Target, HK97 gp10 family phage protein: METEGTLEPESEATAEAAFESAGPTAQSVVREVAKAMEFDREEYRDRVTGDVVETARNVLFADRLAVTVGSREEFDAWCEENPEYEVTEFGSDSVERVVWHAAPFAGEVVAATFQNEREAAVGTLRRRAFSRLYRPRFEESGDADGESEDTDATTDA

Starting design, a 72-residue minibinder: MSEEEREEVVREIYDELMENPSKEIKGPKSPEDPFMQYFRTFVKYYRELRGNDISKKELFDLFVMFLKRLLQ

A model of the two together, with the target as the first chain:
Amino acid sequence: METEGTLEPESEATAEAAFESAGPTAQSVVREVAKAMEFDREEYRDRVTGDVVETARNVLFADRLAVTVGSREEFDAWCEENPEYEVTEFGSDSVERVVWHAAPFAGEVVAATFQNEREAAVGTLRRRAFSRLYRPRFEESGDADGESEDTDATTDA
Amino acid sequence: MSEEEREEVVREIYDELMENPSKEIKGPKSPEDPFMQYFRTFVKYYRELRGNDISKKELFDLFVMFLKRLLQ
């Protein structure tokens, strides 16, 4: 049984602080991509939107999440020792290897089974756990309740 | 490139990354920036599949689509 990564927030405040701390890095890495692609100032302003930076931030945060790799028996034992956690499991229950992320602040654990490709399983679980456990909370917390009343935005066809 | 073609190439690159981590891309040139590894890997696989005949804006947009797929 091995754990990769260290981010396992004990409180919502700790989770939010970690998410906010990824913001400057997200801005920086998107800028580095734009430089590598040789964008001029106009191209940068046109393509590097808030949505792009936020996407990068989500990826950077998700990749820091702690993931434990173990056997089915090890995961089941963990669940028995932590009965207060709501369990969400993906994959076939007949597969013997499991990756999981526990989120103490939420009282939830997300798990997935995998046969091979441990590194891919860890990454997929991180991103799935982010989308399920973290993203909804960060979007609600960040709203400040000052949303625009009018959305006359035209979407491209 | 049609939206369907864009989604297809992004999916193909995603599958390649998840199934066959590049043996030539074990770490970033900047060890403290794993995000740039996603970018370099994406560009490498794109070039192998489609070549270099693509605008900067379209390649950037495809990379963003790829990142969004990582988060699904």
């Amino acid at each position: 049984m091995e754990t990769e990564g260290t981010l396992e927030p004990e409180s919502e405040a700790t989770a939010e602080a970690a998410f906010e701390s990824a913001g400057p890095t997200a801005q920086s890495v998107v800028r580095e991509v734009a430089k590598a692609m040789e964008f001029d100032r106009e191209e940068y302003r046109d393509r590097v939107t808030g949505d792009v930076v936020e996407t990068a931030r989500n990826v950077l945060f998700a990749d820091r999440l702690a993931v434990t790799v173990g056997s089915r028996e090890e995961f089941d034992a963990w669940c028995e020792e932590n009965p207060e956690y709501e369990v969400t499991e993906f994959g076939s229950d007949s597969v013997e290897r499991v990756v999981w992320h526990a989120a103490p602040f939420a009282g939830e654990v997300v798990a997935a089974t995998f046969q091979n490709e441990r590194e891919a399983a860890v990454g997929t679980l991180r991103r799935r756990a982010f989308s399920r456990l973290y993203r909804p909370r960060f979007e609600e917390s960040g709203d400040a309740d000052g949303e625009s009343e009018d959305t006359d935005a035209t979407t491209d066809a | 490139m049609s939206e369907e073609e864009r989604e297809e190439v992004v999916r193909e690159i995603y599958d390649e990354l998840m199934e066959n981590p590049s043996k030539e891309i074990k770490g970033p040139k900047s060890p403290e920036d794993p995000f740039m590894q996603y970018f370099r890997t994406f560009v490498k696989y794109y070039r192998e599949l489609r070549g270099n005949d693509i605008s900067k804006k379209e390649l950037f947009d495809l990379f963003v689509m790829f990142l969004k797929r990582l988060l699904q």

The site is mostly helical, with a nonpolar surface formed by target Val29, Val33, Met37, Phe39, Val52 and Val59 and bordered by charged residues such as Glu43, Arg47, Asp51 and Arg127. The starting binder covers it with its second and third helices. All structures and binding outcomes here come from computation, not measurement.

Each mutant carries one or more swaps in the binder and is compared with the reference, the best design so far.

## Mutant 1: positions 18 and 53

Problem: Met18, in the first helix, only grazes target Thr124 and Arg127, while the loop residue Asp53 makes no lasting contact. What do Met18 to Glu and Asp53 to Gly do together?

Solution: Predicted binding is essentially unchanged, and the starting design remains the reference. Neither new residue engages the target, so both positions probably contribute little.

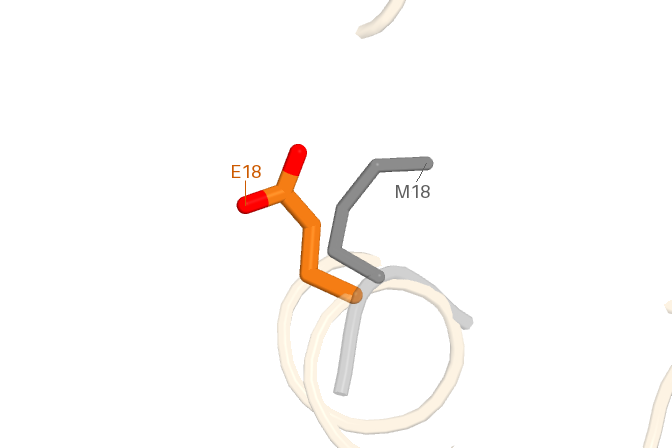
Met18 to Glu, with the old binder overlaid on the new pose, the old side chain gray and the new one orange; target residues, blue in other close-ups, are too distant to appear. Throughout, dashed lines are the polar contacts of just the one model drawn; the text counts only contacts that most of the models share.

## Mutant 2: positions 60 and 70

Problem: In the third helix, Phe60 rests against target Val33, Met37, Phe39, Arg47 and Val52. Leu70 lies against target Arg127 and hydrogen-bonds to it through the backbone. What follows from Phe60 to Ile with Leu70 to Tyr?

Solution: Predicted binding is greatly reduced, and both swaps are dropped. No reliable bound arrangement emerges, so contacts cannot explain the loss or assign it to either swap.

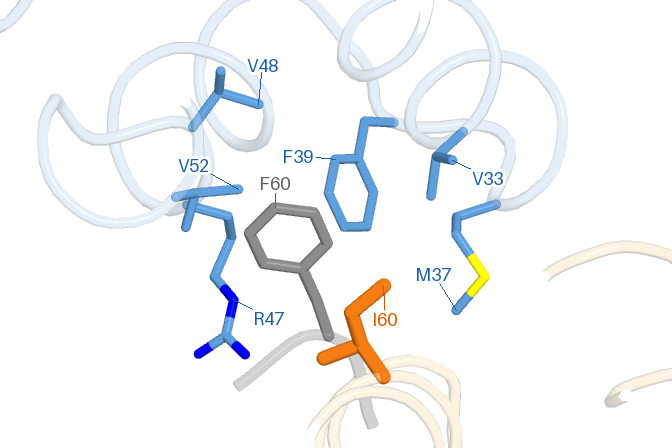
Phe60 to Ile, with target Val33, Met37, Phe39, Arg47 and Val52.

## Mutant 3: position 36

Problem: Met36, in the second helix, leans on target Glu32 and Val33. How does Met36 to Asn fare?

Solution: The swap is predicted to impair binding and is not kept. Asn36 has no stable partner, and binder Phe63 also loses touch with target Val33. A short, polar amide probably cannot cover this valine as the long, nonpolar methionine does.

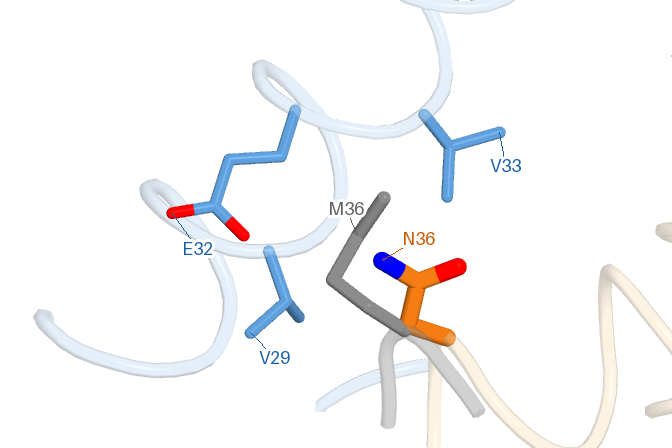
Met36 to Asn, beside target Val29, Glu32 and Val33.

## Mutant 4: positions 61 and 70

Problem: On the third helix, Asp61 forms a salt bridge with target Arg47, and Leu70 contacts target Arg127. What happens with Asp61 to Gln and Leu70 to Ala?

Solution: Predicted binding is reduced, so the reference stands. Gln61 loses the salt bridge, while Ala70 retains the backbone hydrogen bond but not the packing. The missing charge, the smaller side chain or both could be responsible.

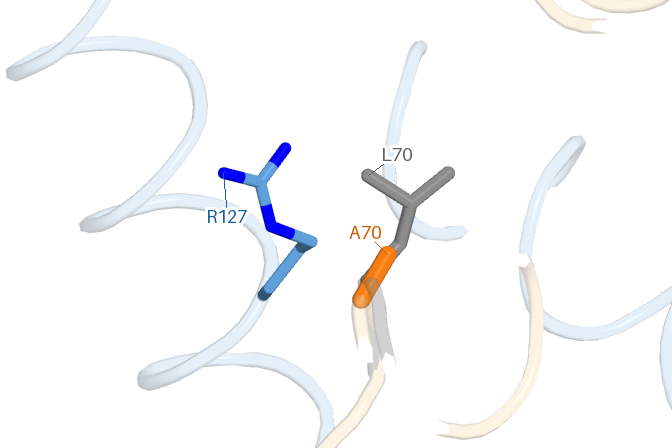
Leu70 to Ala, with target Arg127.

## Mutant 5: positions 33 and 57

Problem: Asp33, in the second helix, brushes target Val29. Lys57, in the third, sits against target Arg47 although both are positive. What comes of Asp33 to Tyr with Lys57 to Glu?

Solution: The pair leaves predicted binding about the same and is not adopted. Tyr33 finds no steady partner, though binder Pro31 now meets target Thr25. Glu57 still touches Arg47 but lies near target Glu43, perhaps trading one repulsion for another.

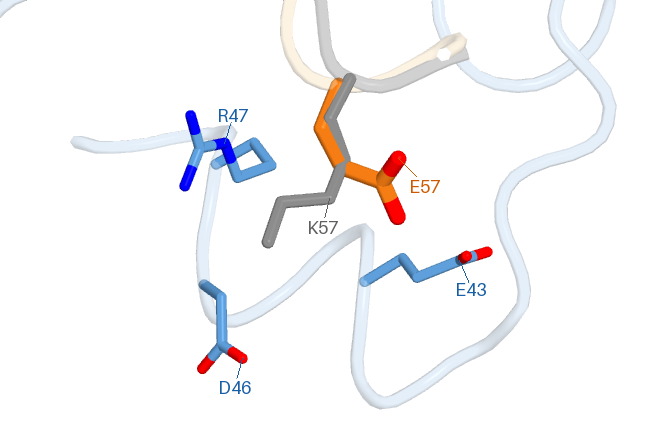
Lys57 to Glu, among target Glu43, Asp46 and Arg47.

## Mutant 6: position 57

Problem: What does Lys57 to Glu do alone, reversing the charge next to target Arg47?

Solution: Predicted binding is again unchanged, and Lys57 stays. Glu57 lies against target Arg47 and near target Glu43. This patch carries both charges, which may explain why it prefers neither.

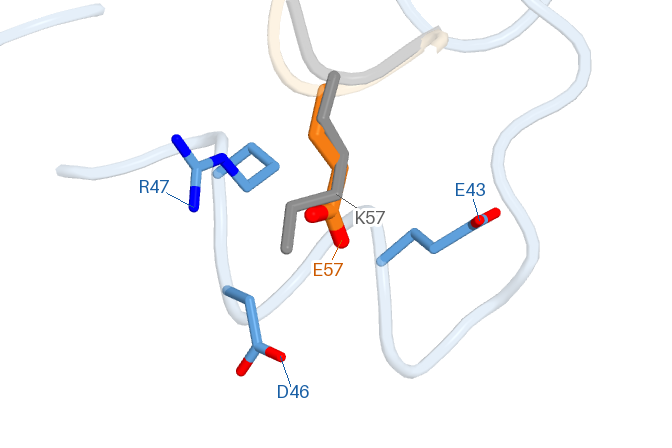
Lys57 to Glu, with target Glu43, Asp46 and Arg47.

## Mutant 7: position 70

Problem: Leu70 meets target Arg127 through packing and a backbone hydrogen bond. What is the effect of Leu70 to Met?

Solution: There is no clear change in predicted binding, so Leu70 remains. Met70 lies along Arg127 without the hydrogen bond, suggesting that a sizeable nonpolar side chain can suffice here.

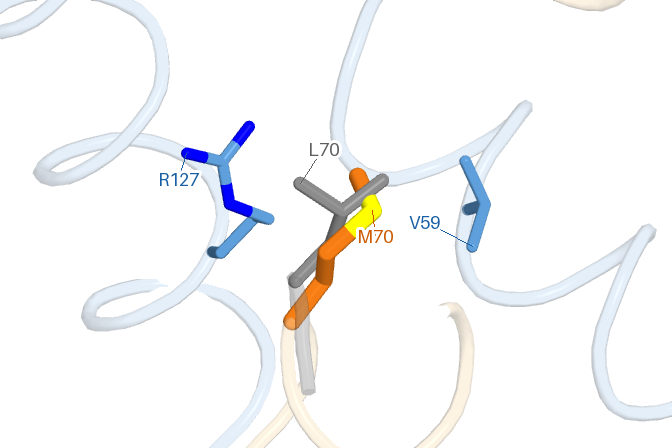
Leu70 to Met, near target Val59 and Arg127.

## Mutant 8: positions 14 and 35

Problem: Tyr14, in the first helix, has no regular target contact, whereas Phe35, in the second, nestles among target Val29, Val33, Ala56 and Val59. How do Tyr14 to Gln and Phe35 to Met fare?

Solution: Together they are predicted to impair binding, and neither is retained. Met35 gives up target Val33 and reaches Leu60, while Gln14 stays off the target. A flexible chain may fill this nonpolar patch less well than a ring, but an effect of Gln14 on the binder's fold cannot be excluded.

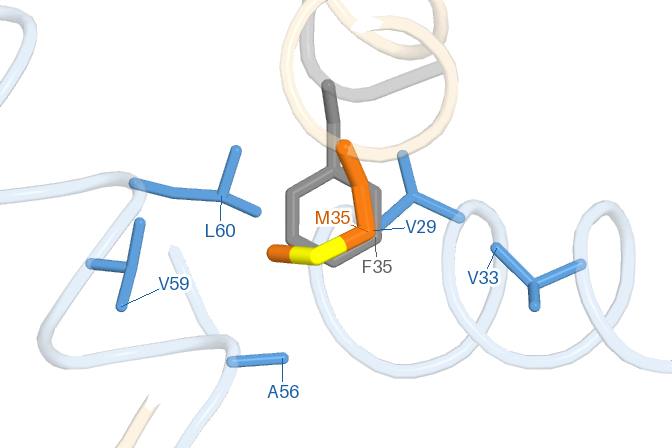
Phe35 to Met, with target Val29, Val33, Ala56, Val59 and Leu60.

## Mutant 9: position 21

Problem: Pro21, in the first helix, makes only glancing contact with target Glu117. What does Pro21 to Tyr do?

Solution: Predicted binding is improved, and this mutant becomes the reference. Tyr21 settles against target Glu119 and Ala120. Its large ring probably extends the interface to surface that proline covers poorly.

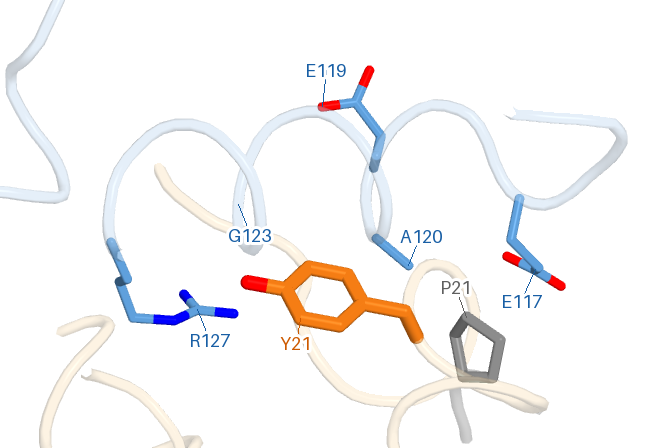
Pro21 to Tyr, with target Glu117, Glu119 and Ala120.

## Mutant 10: positions 34 and 53

Problem: Neither Pro34, in the second helix, nor the loop residue Asp53 touches the target consistently. What results from Pro34 to Leu with Asp53 to Asn?

Solution: The pair is predicted to improve binding, and both swaps join Tyr21 in the new reference. Leu34 rests on target Asp63, while Asn53 stays free. Binder Ser22 gains a backbone hydrogen bond to target Glu117 and binder Glu32 reaches target Thr25 and Val29, although binder Tyr38 loses a hydrogen bond to Asp63. Added packing and a small shift in fit may explain the gain, but neither swap is isolated here.

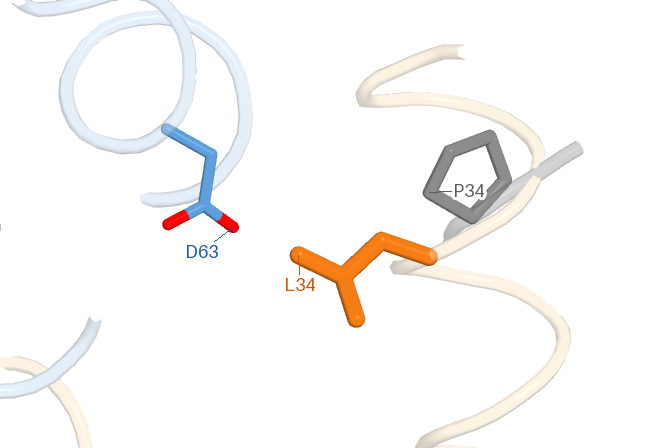
Pro34 to Leu, beside target Asp63.

## Mutant 11: position 60

Problem: The Phe60 ring spans target Val33, Met37, Phe39, Arg47 and Val52. How does the design respond to Phe60 to Gly?

Solution: Predicted binding is about unchanged, and the reference keeps Phe60. Gly60 scarcely reaches target Met37 and Arg47, binder Lys56 leaves Met37, and binder Lys57 loses a salt bridge to target Asp46. The contacts do not explain this tolerance. It hints that the loss in mutant 2 involves Tyr70 or isoleucine's shape more than the missing ring.

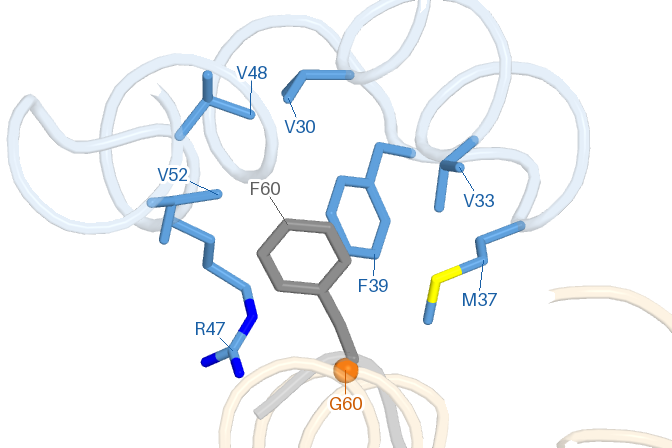
Phe60 to Gly, with target Val33, Met37, Phe39, Arg47 and Val52.

## Mutant 12: positions 68 and 71

Problem: Late in the third helix, Lys68 forms a salt bridge with target Asp51. Leu71 touches target Asn58, Val59 and Phe130, and its backbone hydrogen-bonds to Ser131. What do Lys68 to Tyr and Leu71 to Gln do?

Solution: They reduce predicted binding and are discarded. Tyr68 merely skims target Thr55 and Arg135. Gln71 hydrogen-bonds to target Asn58 and keeps the Ser131 bond, but leaves Val59 and Phe130. Among other shifts, binder Tyr14 replaces Tyr38 in bonding to target Arg127. The new polar contacts apparently cannot offset the lost salt bridge and nonpolar packing.

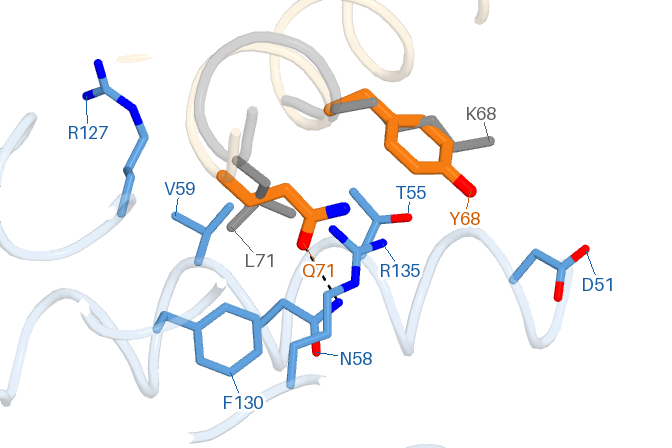
Lys68 to Tyr and Leu71 to Gln, with target Asp51, Thr55, Asn58, Val59, Phe130 and Arg135.

## Mutant 13: positions 59 and 71

Problem: In the third helix, Leu59 contacts target Met37, and Leu71 covers target Asn58, Val59 and Phe130. What follows from Leu59 to Trp with Leu71 to Lys?

Solution: Predicted binding is sharply reduced, so both leucines stay. Trp59 still meets Met37, but Lys71 only brushes target Arg127 and Phe130. As in mutant 12, a polar residue at 71 loses nonpolar contacts, and its charge may also repel Arg127. The bulk of Trp59 could contribute too.

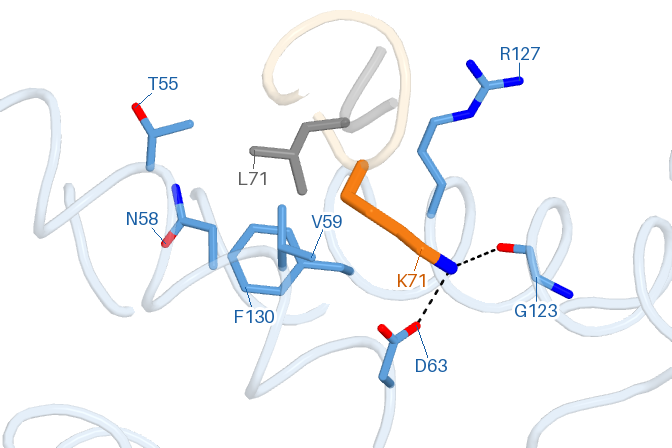
Leu71 to Lys, with target Asn58, Val59, Arg127 and Phe130.

## Mutant 14: position 21

Problem: In the reference, Tyr21 lies across target Glu117, Glu119 and Ala120. How does Tyr21 to Arg fare on this acidic patch?

Solution: Arginine is predicted to impair binding, and Tyr21 is retained. Arg21 touches Ala120 and hydrogen-bonds to the Glu119 backbone, but approaches target Arg127, while binder Ser22 loses its backbone bond to Glu117. Charge repulsion and the loss of ring packing are plausible causes.

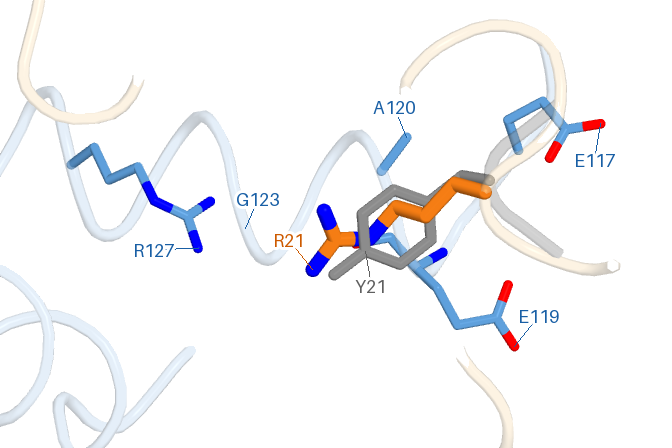
Tyr21 to Arg, with target Glu117, Glu119, Ala120 and Arg127.

## Mutant 15: positions 21 and 34

Problem: Tyr21 contacts target Glu117, Glu119 and Ala120, and Leu34 contacts target Asp63. What happens with Tyr21 to Pro and Leu34 to Pro?

Solution: Predicted binding is greatly reduced, and the reference holds. Pro21 touches Glu117 and Ala120 but not Glu119, and Pro34 hardly reaches Asp63. Binder Ser22 loses its hydrogen bonds to Glu117, though binder Tyr38 regains target Val59 and Asp63. Only Asn53 separates this mutant from the start, so it seems to offer little alone.

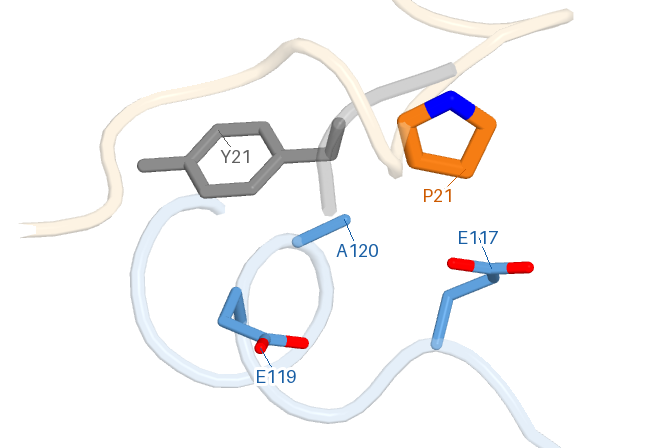
Tyr21 to Pro, beside target Glu117, Glu119 and Ala120.

## Mutant 16: position 57

Problem: Lys57 now forms a salt bridge with target Asp46 as well as touching Arg47. What does Lys57 to Glu do in this setting?

Solution: Predicted binding stays level, and the swap is not carried forward. Glu57 loses the bridge and sits near target Glu43, still against Arg47. Attraction and repulsion probably balance much as before.

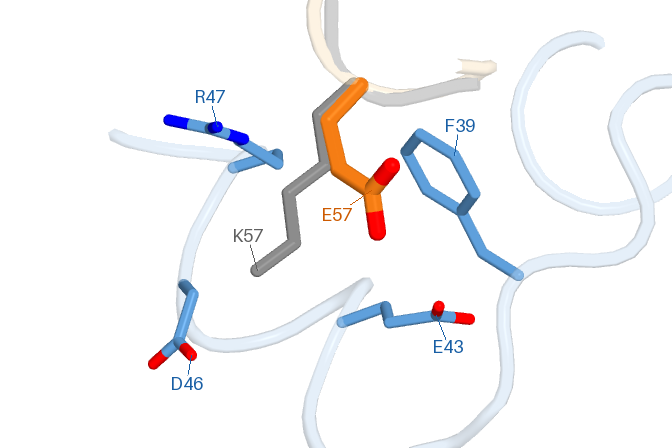
Lys57 to Glu, with target Phe39, Glu43, Asp46 and Arg47.

## Mutant 17: position 60

Problem: Phe60 touches target Val33, Met37, Phe39, Arg47 and Val52. What is the effect of Phe60 to Leu?

Solution: Predicted binding is effectively unchanged, so the reference stays. Leu60 holds on to Met37, Phe39 and Arg47 but neither valine, and binder Val64 gains target Thr55. As with glycine, the ring appears dispensable in this design.

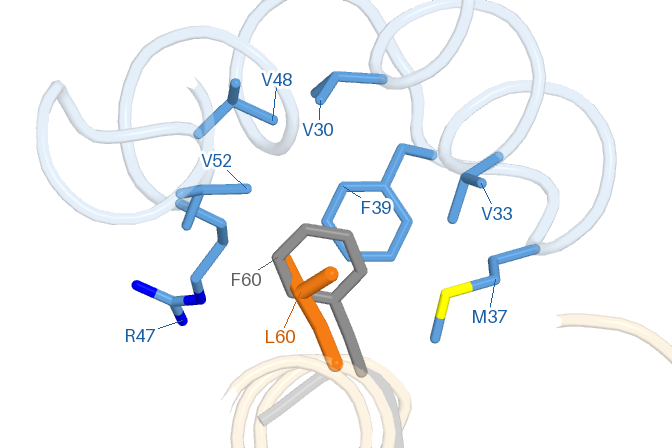
Phe60 to Leu, among target Val33, Met37, Phe39, Arg47 and Val52.

## What the predictions favor

The best design is mutant 10, carrying Pro21 to Tyr, Pro34 to Leu and Asp53 to Asn. Its predicted binding is greatly improved over the start, and its interface is modelled with confidence.

Final design: MSEEEREEVVREIYDELMENYSKEIKGPKSPEDLFMQYFRTFVKYYRELRGNNISKKELFDLFVMFLKRLLQ

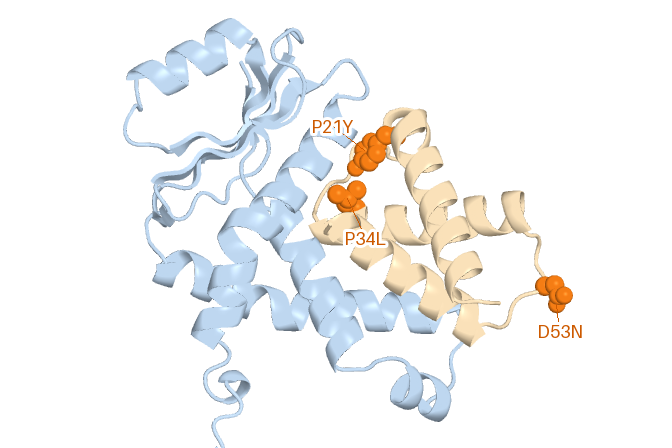
The whole final complex, with the target pale blue, the binder pale orange and side chains that differ from the start as orange spheres.

The predictions favor a nonpolar binder face over target Val29, Val33, Met37, Val59 and Phe130, supplied by Phe35, Met36, Leu59 and Leu71 along with the untested Phe39, Phe63 and Leu67. The case for a long nonpolar side chain is clearest at 36, since 35, 59 and 71 change only in pairs. At the edges, they favor tyrosine at binder position 21, probably leucine at 34, and leucine or methionine at 70. The salt bridges from binder Asp61 and Lys68 to target Arg47 and Asp51 appear worth preserving, again on paired evidence.

Binder position 57 accepts either charge, and 60 accepts leucine or even glycine, so extensive contact does not by itself make a residue essential. The predictions argue against proline or arginine at 21, a short polar residue at 36 and, less certainly, polar or charged residues at 71 and alanine or tyrosine at 70.